The starting design was an 88-residue helical minibinder modelled against an antitoxin VbhA domain-containing protein from Mycobacteriales.

Target sequence: MTDLRSEDQKVAAVNASMVMAGQPLSAEDEALLRRQFRSEVSADEAVLLVLEREGLGDSPRAHELRRRIAGVA

Starting binder sequence: SEEERDLMIAAATRWAVRFAAQLVKARRRGRPYSEEEIRRALSRAKPIFPEFLDELIDDLVDAIDAAAVDAPYADELRRIIREELRRQ

Here is the predicted structure of the unmutated complex.
């Protein structure tokens, strides 16, 4: 059984790091981290979602990530 | 732990993409950040993401390339980013 306090502690630790880097996480950002922690999204999917949210969804990197998520090399 | 590493990779990517967007936005407004301001921000992030410096460089460079800023400025940003994050 997964301890929800452990997930909360890990998300808080990531946010503390982001605060120190000058970019506090929003509630939407925390929700994405929790999905990643719960293995609901892969690392590639999480990065793609970040790119889309920041207006870089049409970038070459976003297109490459979509290809990796959807396909076989 | 592996879970914490994966969470920190996503955080580092978010930081890099948002920072690159801020640099581009400032350039487009005609008030680009100075080299010293850019280096200070990179130096602040460096000890927070020490295991992901190569990933930070890649993410920052990719975001700058995607933003289609003028070539001389893009060259300057890539130089600053690589120098500062590879220092030591």
């Amino acid at each position: 059984m997964t301890d929800l306090r452990s997930e909360d502690q890990k998300v808080a630790a990531v946010n503390a790091s982001m605060v120190m880097a000058g970019q506090p996480l929003s509630a939407e950002d925390e929700a994405l981290l929790r999905r990643q922690f719960r293995s609901e999204v892969s690392a590639d999917e999480a990065v793609l979602l970040v790119l889309e949210r920041e207006g870089l969804g049409d970038s070459p990197r976003a297109h490459e990530l979509r290809r990796r998520i959807a396909g076989v090399a | 732990s592996e879970e914490e590493r994966d969470l920190m990779i996503a955080a580092a990517t978010r930081w890099a993409v948002r920072f690159a967007a801020q640099l581009v936005k400032a350039r487009r407004r005609g008030r680009p950040y100075s080299e010293e301001e850019i280096r200070r921000a990179l130096s602040r992030a460096k000890p927070i993401f020490p295991e992901f410096l190569d990933e930070l460089i890649d993410d920052l460079v990719d975001a700058i390339d995607a933003a289609a800023v003028d070539a001389p400025y893009a060259d300057e940003l890539r130089r600053i980013i690589r120098e500062e994050l590879r220092r030591q």

The binder's first helix made most of the contacts, lying across a largely nonpolar target surface that included Val14, Met18, Leu33 and Val47. Binder Ile48 and Phe49 covered the region around target Met18 and Ala21, while Asp59, in the binder's third helix, formed a salt bridge with target Arg61. All structures and binding changes described here were computed, and none was measured in the laboratory. Each variant was built from the best design so far and compared with it.

The first variant combined M8W, where the binder's first helix rested on target Val14, with A63M, where its third helix grazed target Leu56. Under these edits, predicted binding was essentially unaffected. Trp8 spread over target Ala13, Val14 and Ser17, and Met63 reached target Leu51 and Leu56, but binder Glu3 lost its salt bridge to target Lys10. The added bulk brought no net benefit and was not kept.

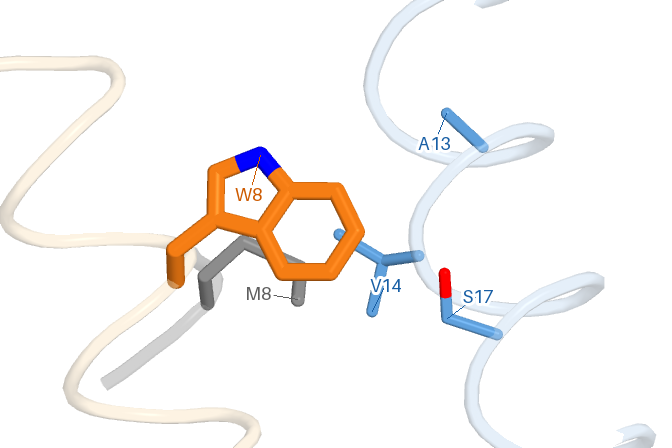
M8W beside target Ala13, Val14 and Ser17, with the old side chain in gray, the new one in orange and target residues in blue. Only one of the repeated predictions is pictured each time, with dashes for its possible hydrogen bonds; the text follows the consensus of the predictions, so the two can differ.

W15F and R44F were tried together. Binder Trp15 lay against target Met18, Ala21 and Gln23 and hydrogen-bonded to the Ala21 backbone, while Arg44, in the second helix, brushed target Met20 to Gly22. The pair made the binder bind far worse in the prediction and was dropped. No reliable pose emerged, so neither contacts nor blame could be assigned.

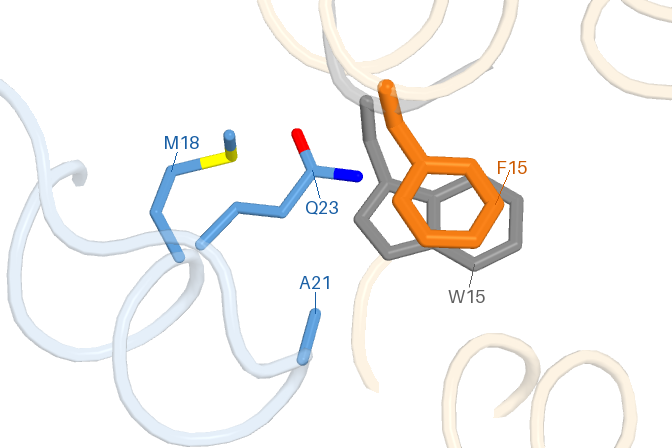
W15F near target Met18, Ala21 and Gln23, with the variant laid onto the earlier design's pose.

R18Q removed the charge from a first-helix residue lying against target Gln23 and Glu54. Predicted binding stayed put, and Arg18 remained. The glutamine made only glancing contacts, suggesting that the arginine contributed little.

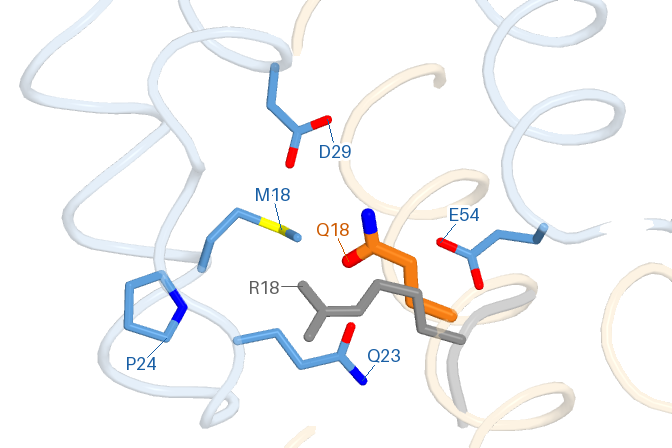
R18Q with target Met18, Gln23, Pro24, Asp29 and Glu54.

I9R replaced a first-helix isoleucine that had no consistent contact with the target. Once this edit was made, the binder was predicted to bind far more tightly, and the variant became the best design so far. Arg9 lay against target Val47, presumably using the hydrocarbon part of its side chain. That may have helped, although it hardly explained so large a gain.

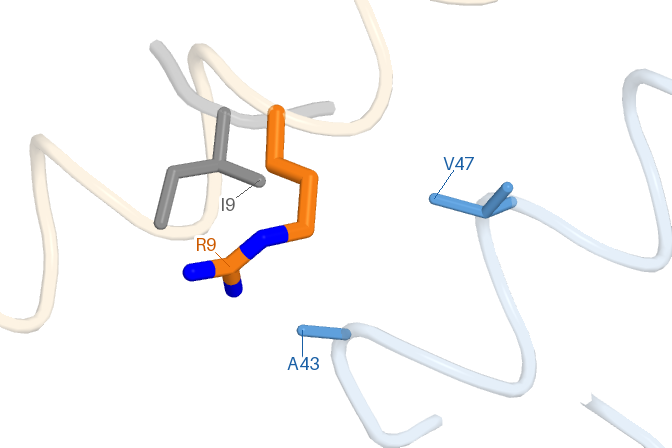
I9R with target Ala43 and Val47.

D6S shortened a binder residue that touched target Ala43 and made a backbone hydrogen bond with target Gln36. Under D6S, predicted binding was worse, so Asp6 stayed. Serine held no lasting contact, and binder Ala11 and Phe49 both came away from target Met18. Asp6 therefore seemed to help seat the binder well beyond its immediate neighbors.

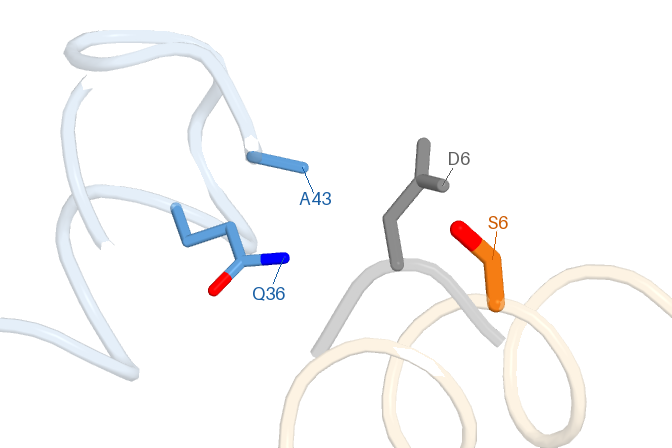
D6S with target Gln36 and Ala43.

The next variant paired E3A with A10D. Binder Glu3 formed a salt bridge with target Lys10 and touched Phe37, and binder Ala10 sat against target Ala46. These edits made the modelled binder bind worse and were discarded. Ala3 lost contact, Asp10 hydrogen-bonded to target Gln36, and the pose shifted, costing binder Asp6 its contacts. Either the lost ion pair or a charge in a largely nonpolar site could have been responsible.

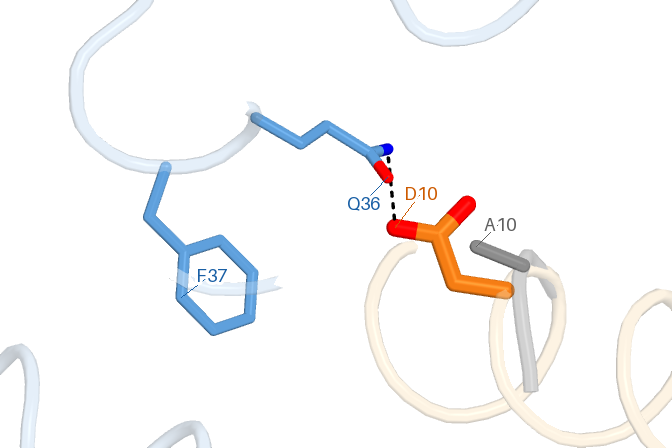
A10D with target Gln36 and Phe37, with the old binder laid onto the new pose.

R18K exchanged one positive side chain for another where the binder touched target Gln23 and now paired with Glu54. Predicted binding held level, and the edit was not adopted. Lysine preserved both interactions, although, as glutamine had suggested, the charge appeared dispensable.

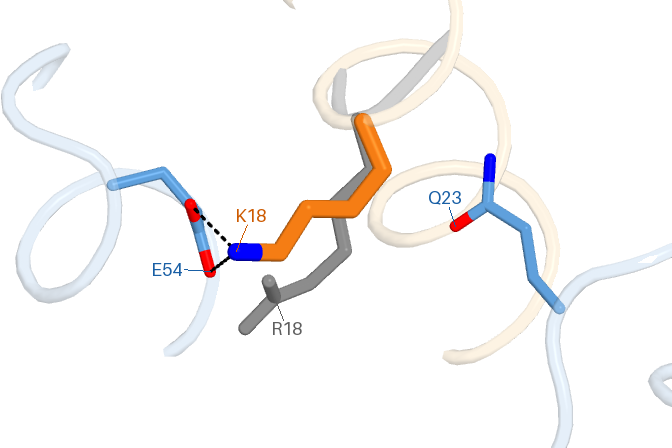
R18K with target Gln23 and Glu54.

E55Q and D59A neutralized two third-helix acids that lay against target Arg61, Asp59 through a salt bridge. With both in place, the binder was predicted to bind far more loosely, and the acids were retained. Gln55 lost contact and Ala59 scarcely reached the arginine. Binder Asp62 moved against it, evidently without compensating. Negative charge here probably anchored the third helix, although the two edits were not separated.

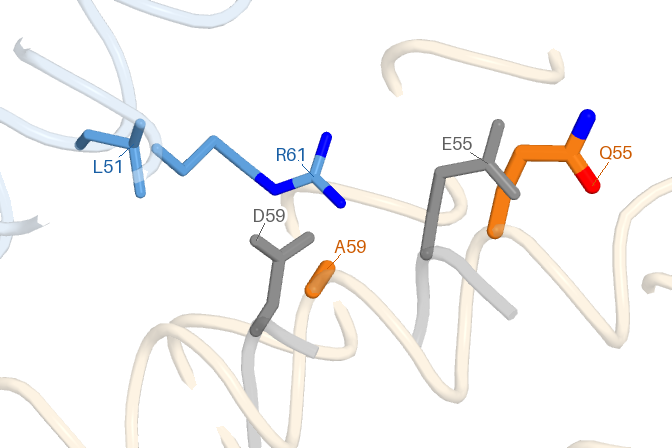
D59A and E55Q with target Leu51 and Arg61.

E3Y put an aromatic ring in place of the binder acid that met target Lys10 and Phe37. Under E3Y, computed binding was worse, and Glu3 stayed. Tyrosine hydrogen-bonded to target Ser39 instead, and binder Trp15 lost contact with target Met18. Because binder Glu4 took over the salt bridge to Lys10, altered seating seemed a likelier cause than the loss of an ion pair alone.

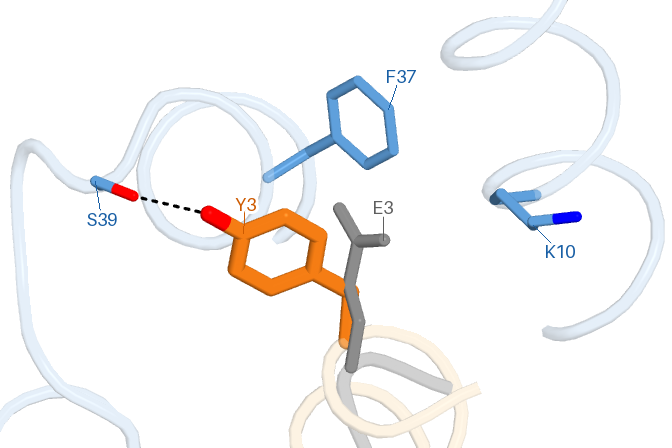
E3Y with target Lys10, Phe37 and Ser39.

R44M was combined with F49I. Binder Arg44 now hydrogen-bonded to the backbone of target Met20, and Phe49, in a binder loop, rested on target Met18. The edits made predicted binding far worse and were rejected. Met44 touched target Ala21 but could not make the side-chain hydrogen bond, and Ile49 fell short of the target. Binder Arg14 also left Met18. Uncovering that methionine was a plausible cause, as was losing the hydrogen bond.

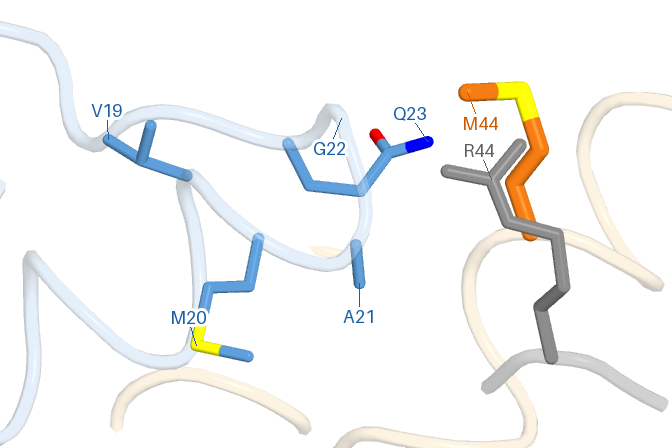
R44M with target Val19, Met20, Ala21, Gly22 and Gln23.

R9L replaced the binder arginine lying on target Val47. Predicted binding barely moved, and Arg9 was kept. Leucine made the same contact, suggesting that reaching Val47, which the β-branched isoleucine had not reliably done, mattered more than positive charge.

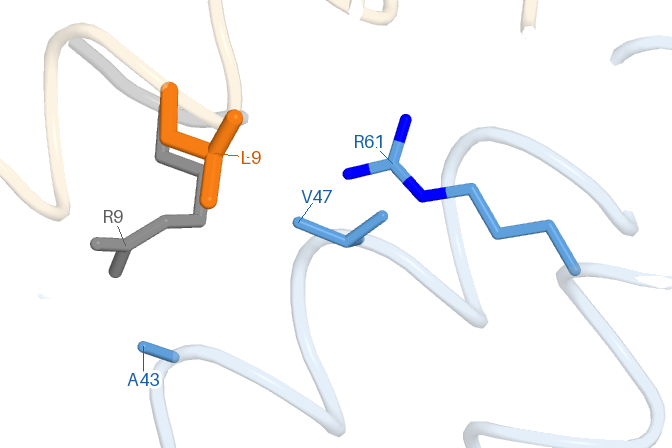
R9L with target Ala43, Val47 and Arg61.

L7T and F19Y altered two first-helix residues: Leu7, which lay against target Leu33 and Gln36, and Phe19, which skimmed target Gln23. The resulting binder was predicted to bind much as before, and neither edit was carried forward. Thr7 met target Phe37 instead, Tyr19 stayed peripheral, and binder Met8 lost its contacts. This part of the interface apparently tolerated some rearrangement.

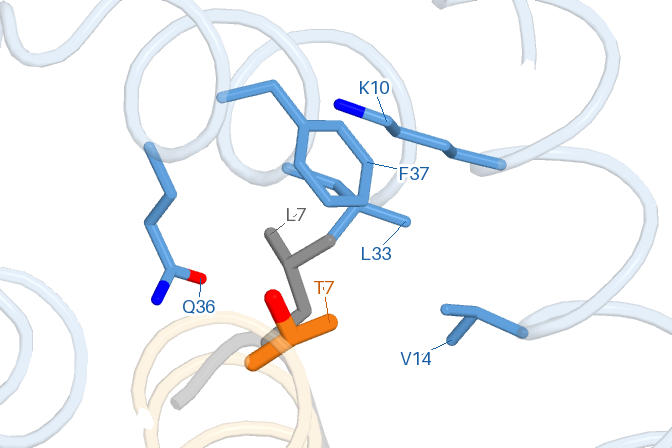
L7T with target Lys10, Val14, Leu33, Gln36 and Phe37.

R14I came with K25A. Binder Arg14 lay against target Met18 and Val50 and formed a salt bridge with Asp29, but also sat close to the like charge of target Arg53. Binder Lys25 made no regular contact. Under these edits, predicted binding was better, giving a new best design so far. Ile14 still touched all three partners, Ala25 remained clear of the target, and binder Gln22 gained a hydrogen bond to target Gln23. Keeping the packing while removing the repulsion may have outweighed the lost salt bridge, although K25A could also have contributed.

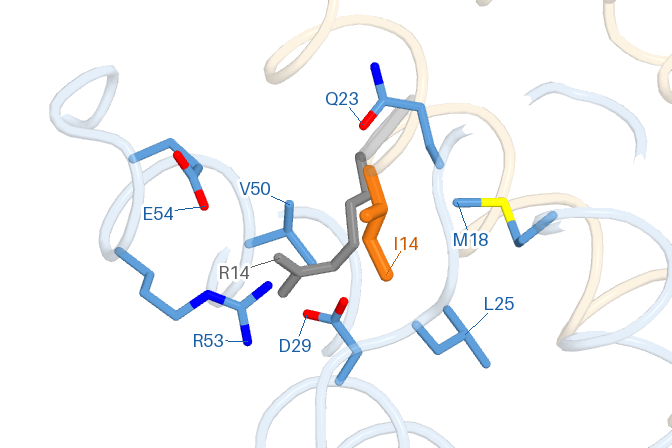
R14I with target Met18, Gln23, Leu25, Asp29, Val50, Arg53 and Glu54.

A45L enlarged a second-helix residue that only just reached target Ala21. It made the binder bind worse in the model, so Ala45 stayed. Leucine pressed against target Met18, Ala21 and Gln23, but the pose shifted, and binder Asp6 and Leu7 both lost target Gln36. The larger side chain probably acted as a wedge, gaining local contact at the expense of the overall fit.

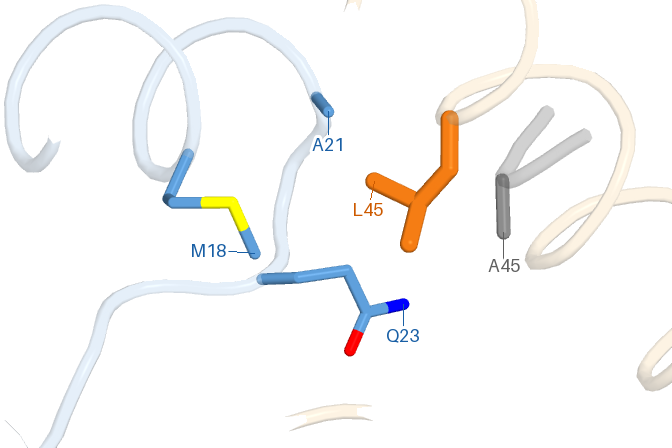
A45L with target Met18, Ala21 and Gln23.

W15M and Q22R changed the binder tryptophan that covered target Met18, Ala21 and Gln23 and the glutamine that hydrogen-bonded to Gln23. Predicted binding stayed about level, and both were set aside. Met15 kept its contacts with Met18 and Gln23 but gave up Ala21, while Arg22 formed a salt bridge with target Glu54. Gains and losses may have cancelled, but tryptophan did not appear essential.

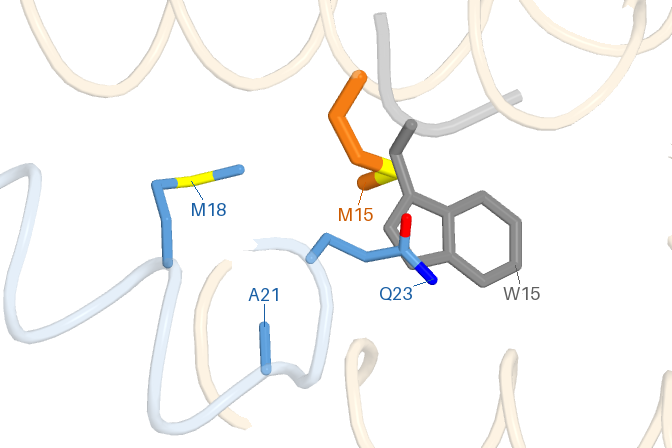
W15M with target Met18, Ala21 and Gln23.

E4N neutralized a binder acid touching target Lys10, and the accompanying D59E lengthened the one paired with target Arg61. With these edits, the binder was predicted to bind more loosely, and they were not kept. Asn4 nearly lost Lys10, whereas Glu59 retained its salt bridge. Weaker attraction to Lys10 was one possible cause, but the longer acid might also have displaced the binder.

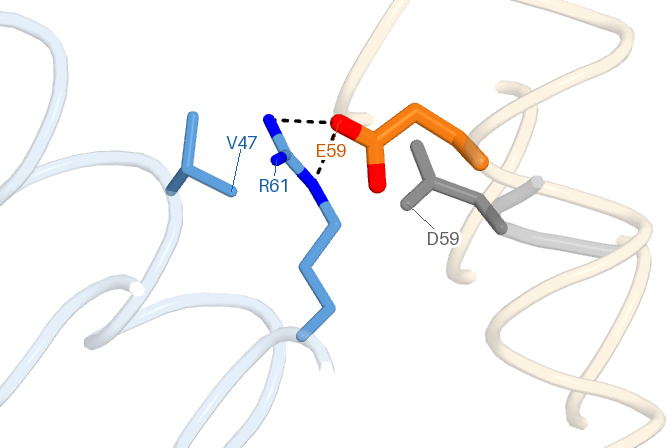
D59E with target Val47 and Arg61.

F19L removed a binder ring that had only slight contact with target Gln23. Under F19L, computed binding was unaffected, and Phe19 remained. Leucine was equally peripheral. Binder Arg18 lost its salt bridge to target Glu54, again suggesting that this pair mattered little.

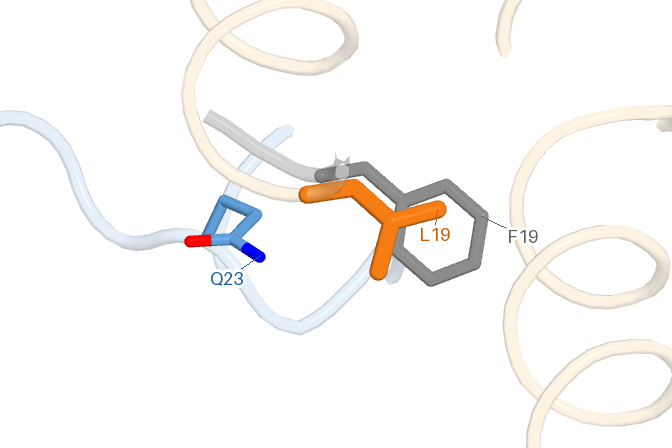
F19L with target Gln23.

A10T was paired with W15F. Binder Ala10 made light contact with target Leu33, Gln36, Ala46 and Val47, while Trp15 still covered target Met18, Ala21 and Gln23 and hydrogen-bonded to the Ala21 backbone. These edits made predicted binding better, and both were adopted. Thr10 fitted against Leu33 and Ala46 and hydrogen-bonded to Gln36, plausibly suiting this mixed site with its methyl and uncharged hydroxyl. Phe15 kept the packing without the hydrogen bond, and binder Glu4 gained a salt bridge to target Lys10. Neither edit could be credited alone. The tolerance of Phe15 cast suspicion on R44F in the earlier pairing, although the surrounding sequence had since changed.

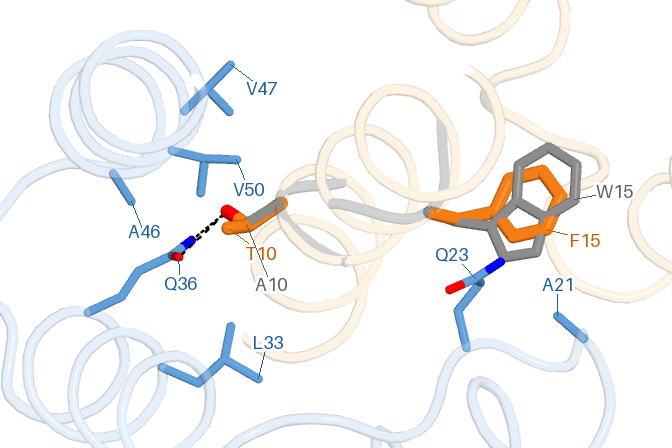
A10T and W15F with target Ala21, Gln23, Leu33, Gln36, Ala46, Val47 and Val50.

This variant was the best overall, carrying I9R, A10T, R14I, W15F and K25A. It was predicted to bind far better than the starting design, with a confidently modelled interface.

Final binder sequence: SEEERDLMRTAATIFAVRFAAQLVAARRRGRPYSEEEIRRALSRAKPIFPEFLDELIDDLVDAIDAAAVDAPYADELRRIIREELRRQ

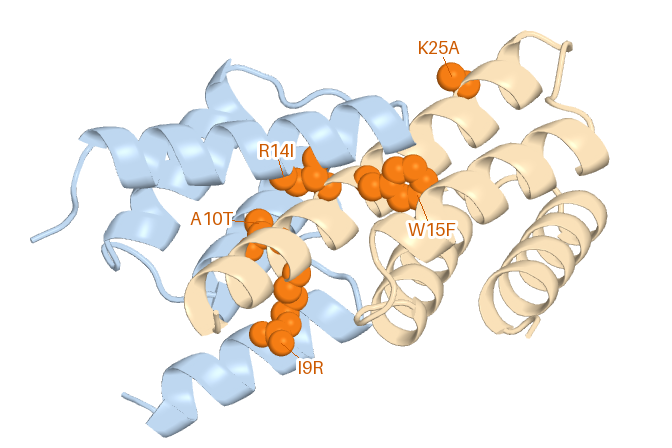
The final complex, with the target in pale blue, the binder in pale orange and the side chains that differ from the start as orange spheres.

Taken together, the predictions favored a first helix with a largely nonpolar center. Binder Ala11, Ile14 and Phe15, supported by Phe49, covered target Met18, while Thr13 lay on target Val47, Val50 and Leu51. Binder position 10 suited a small, neutral side chain able to hydrogen-bond to target Gln36. Position 9 did much better with arginine or leucine than with isoleucine, although its Val47 contact was not prominent in the final model. Around this center, the predictions favored keeping the binder's acids: Glu3 and Glu4 near target Lys10, Asp6 beside target Gln36, and Glu55 and Asp59 facing target Arg61. Binder positions 18 and 19 were tolerant.

The predictions argued against bulk at binder position 45 and against shortening Asp6. On the less certain evidence of paired edits, they also disfavored neutralizing the acids facing target Arg61, replacing binder Arg44 or Phe49, and placing a charge at binder position 10 or a positive one at position 14, beside target Arg53.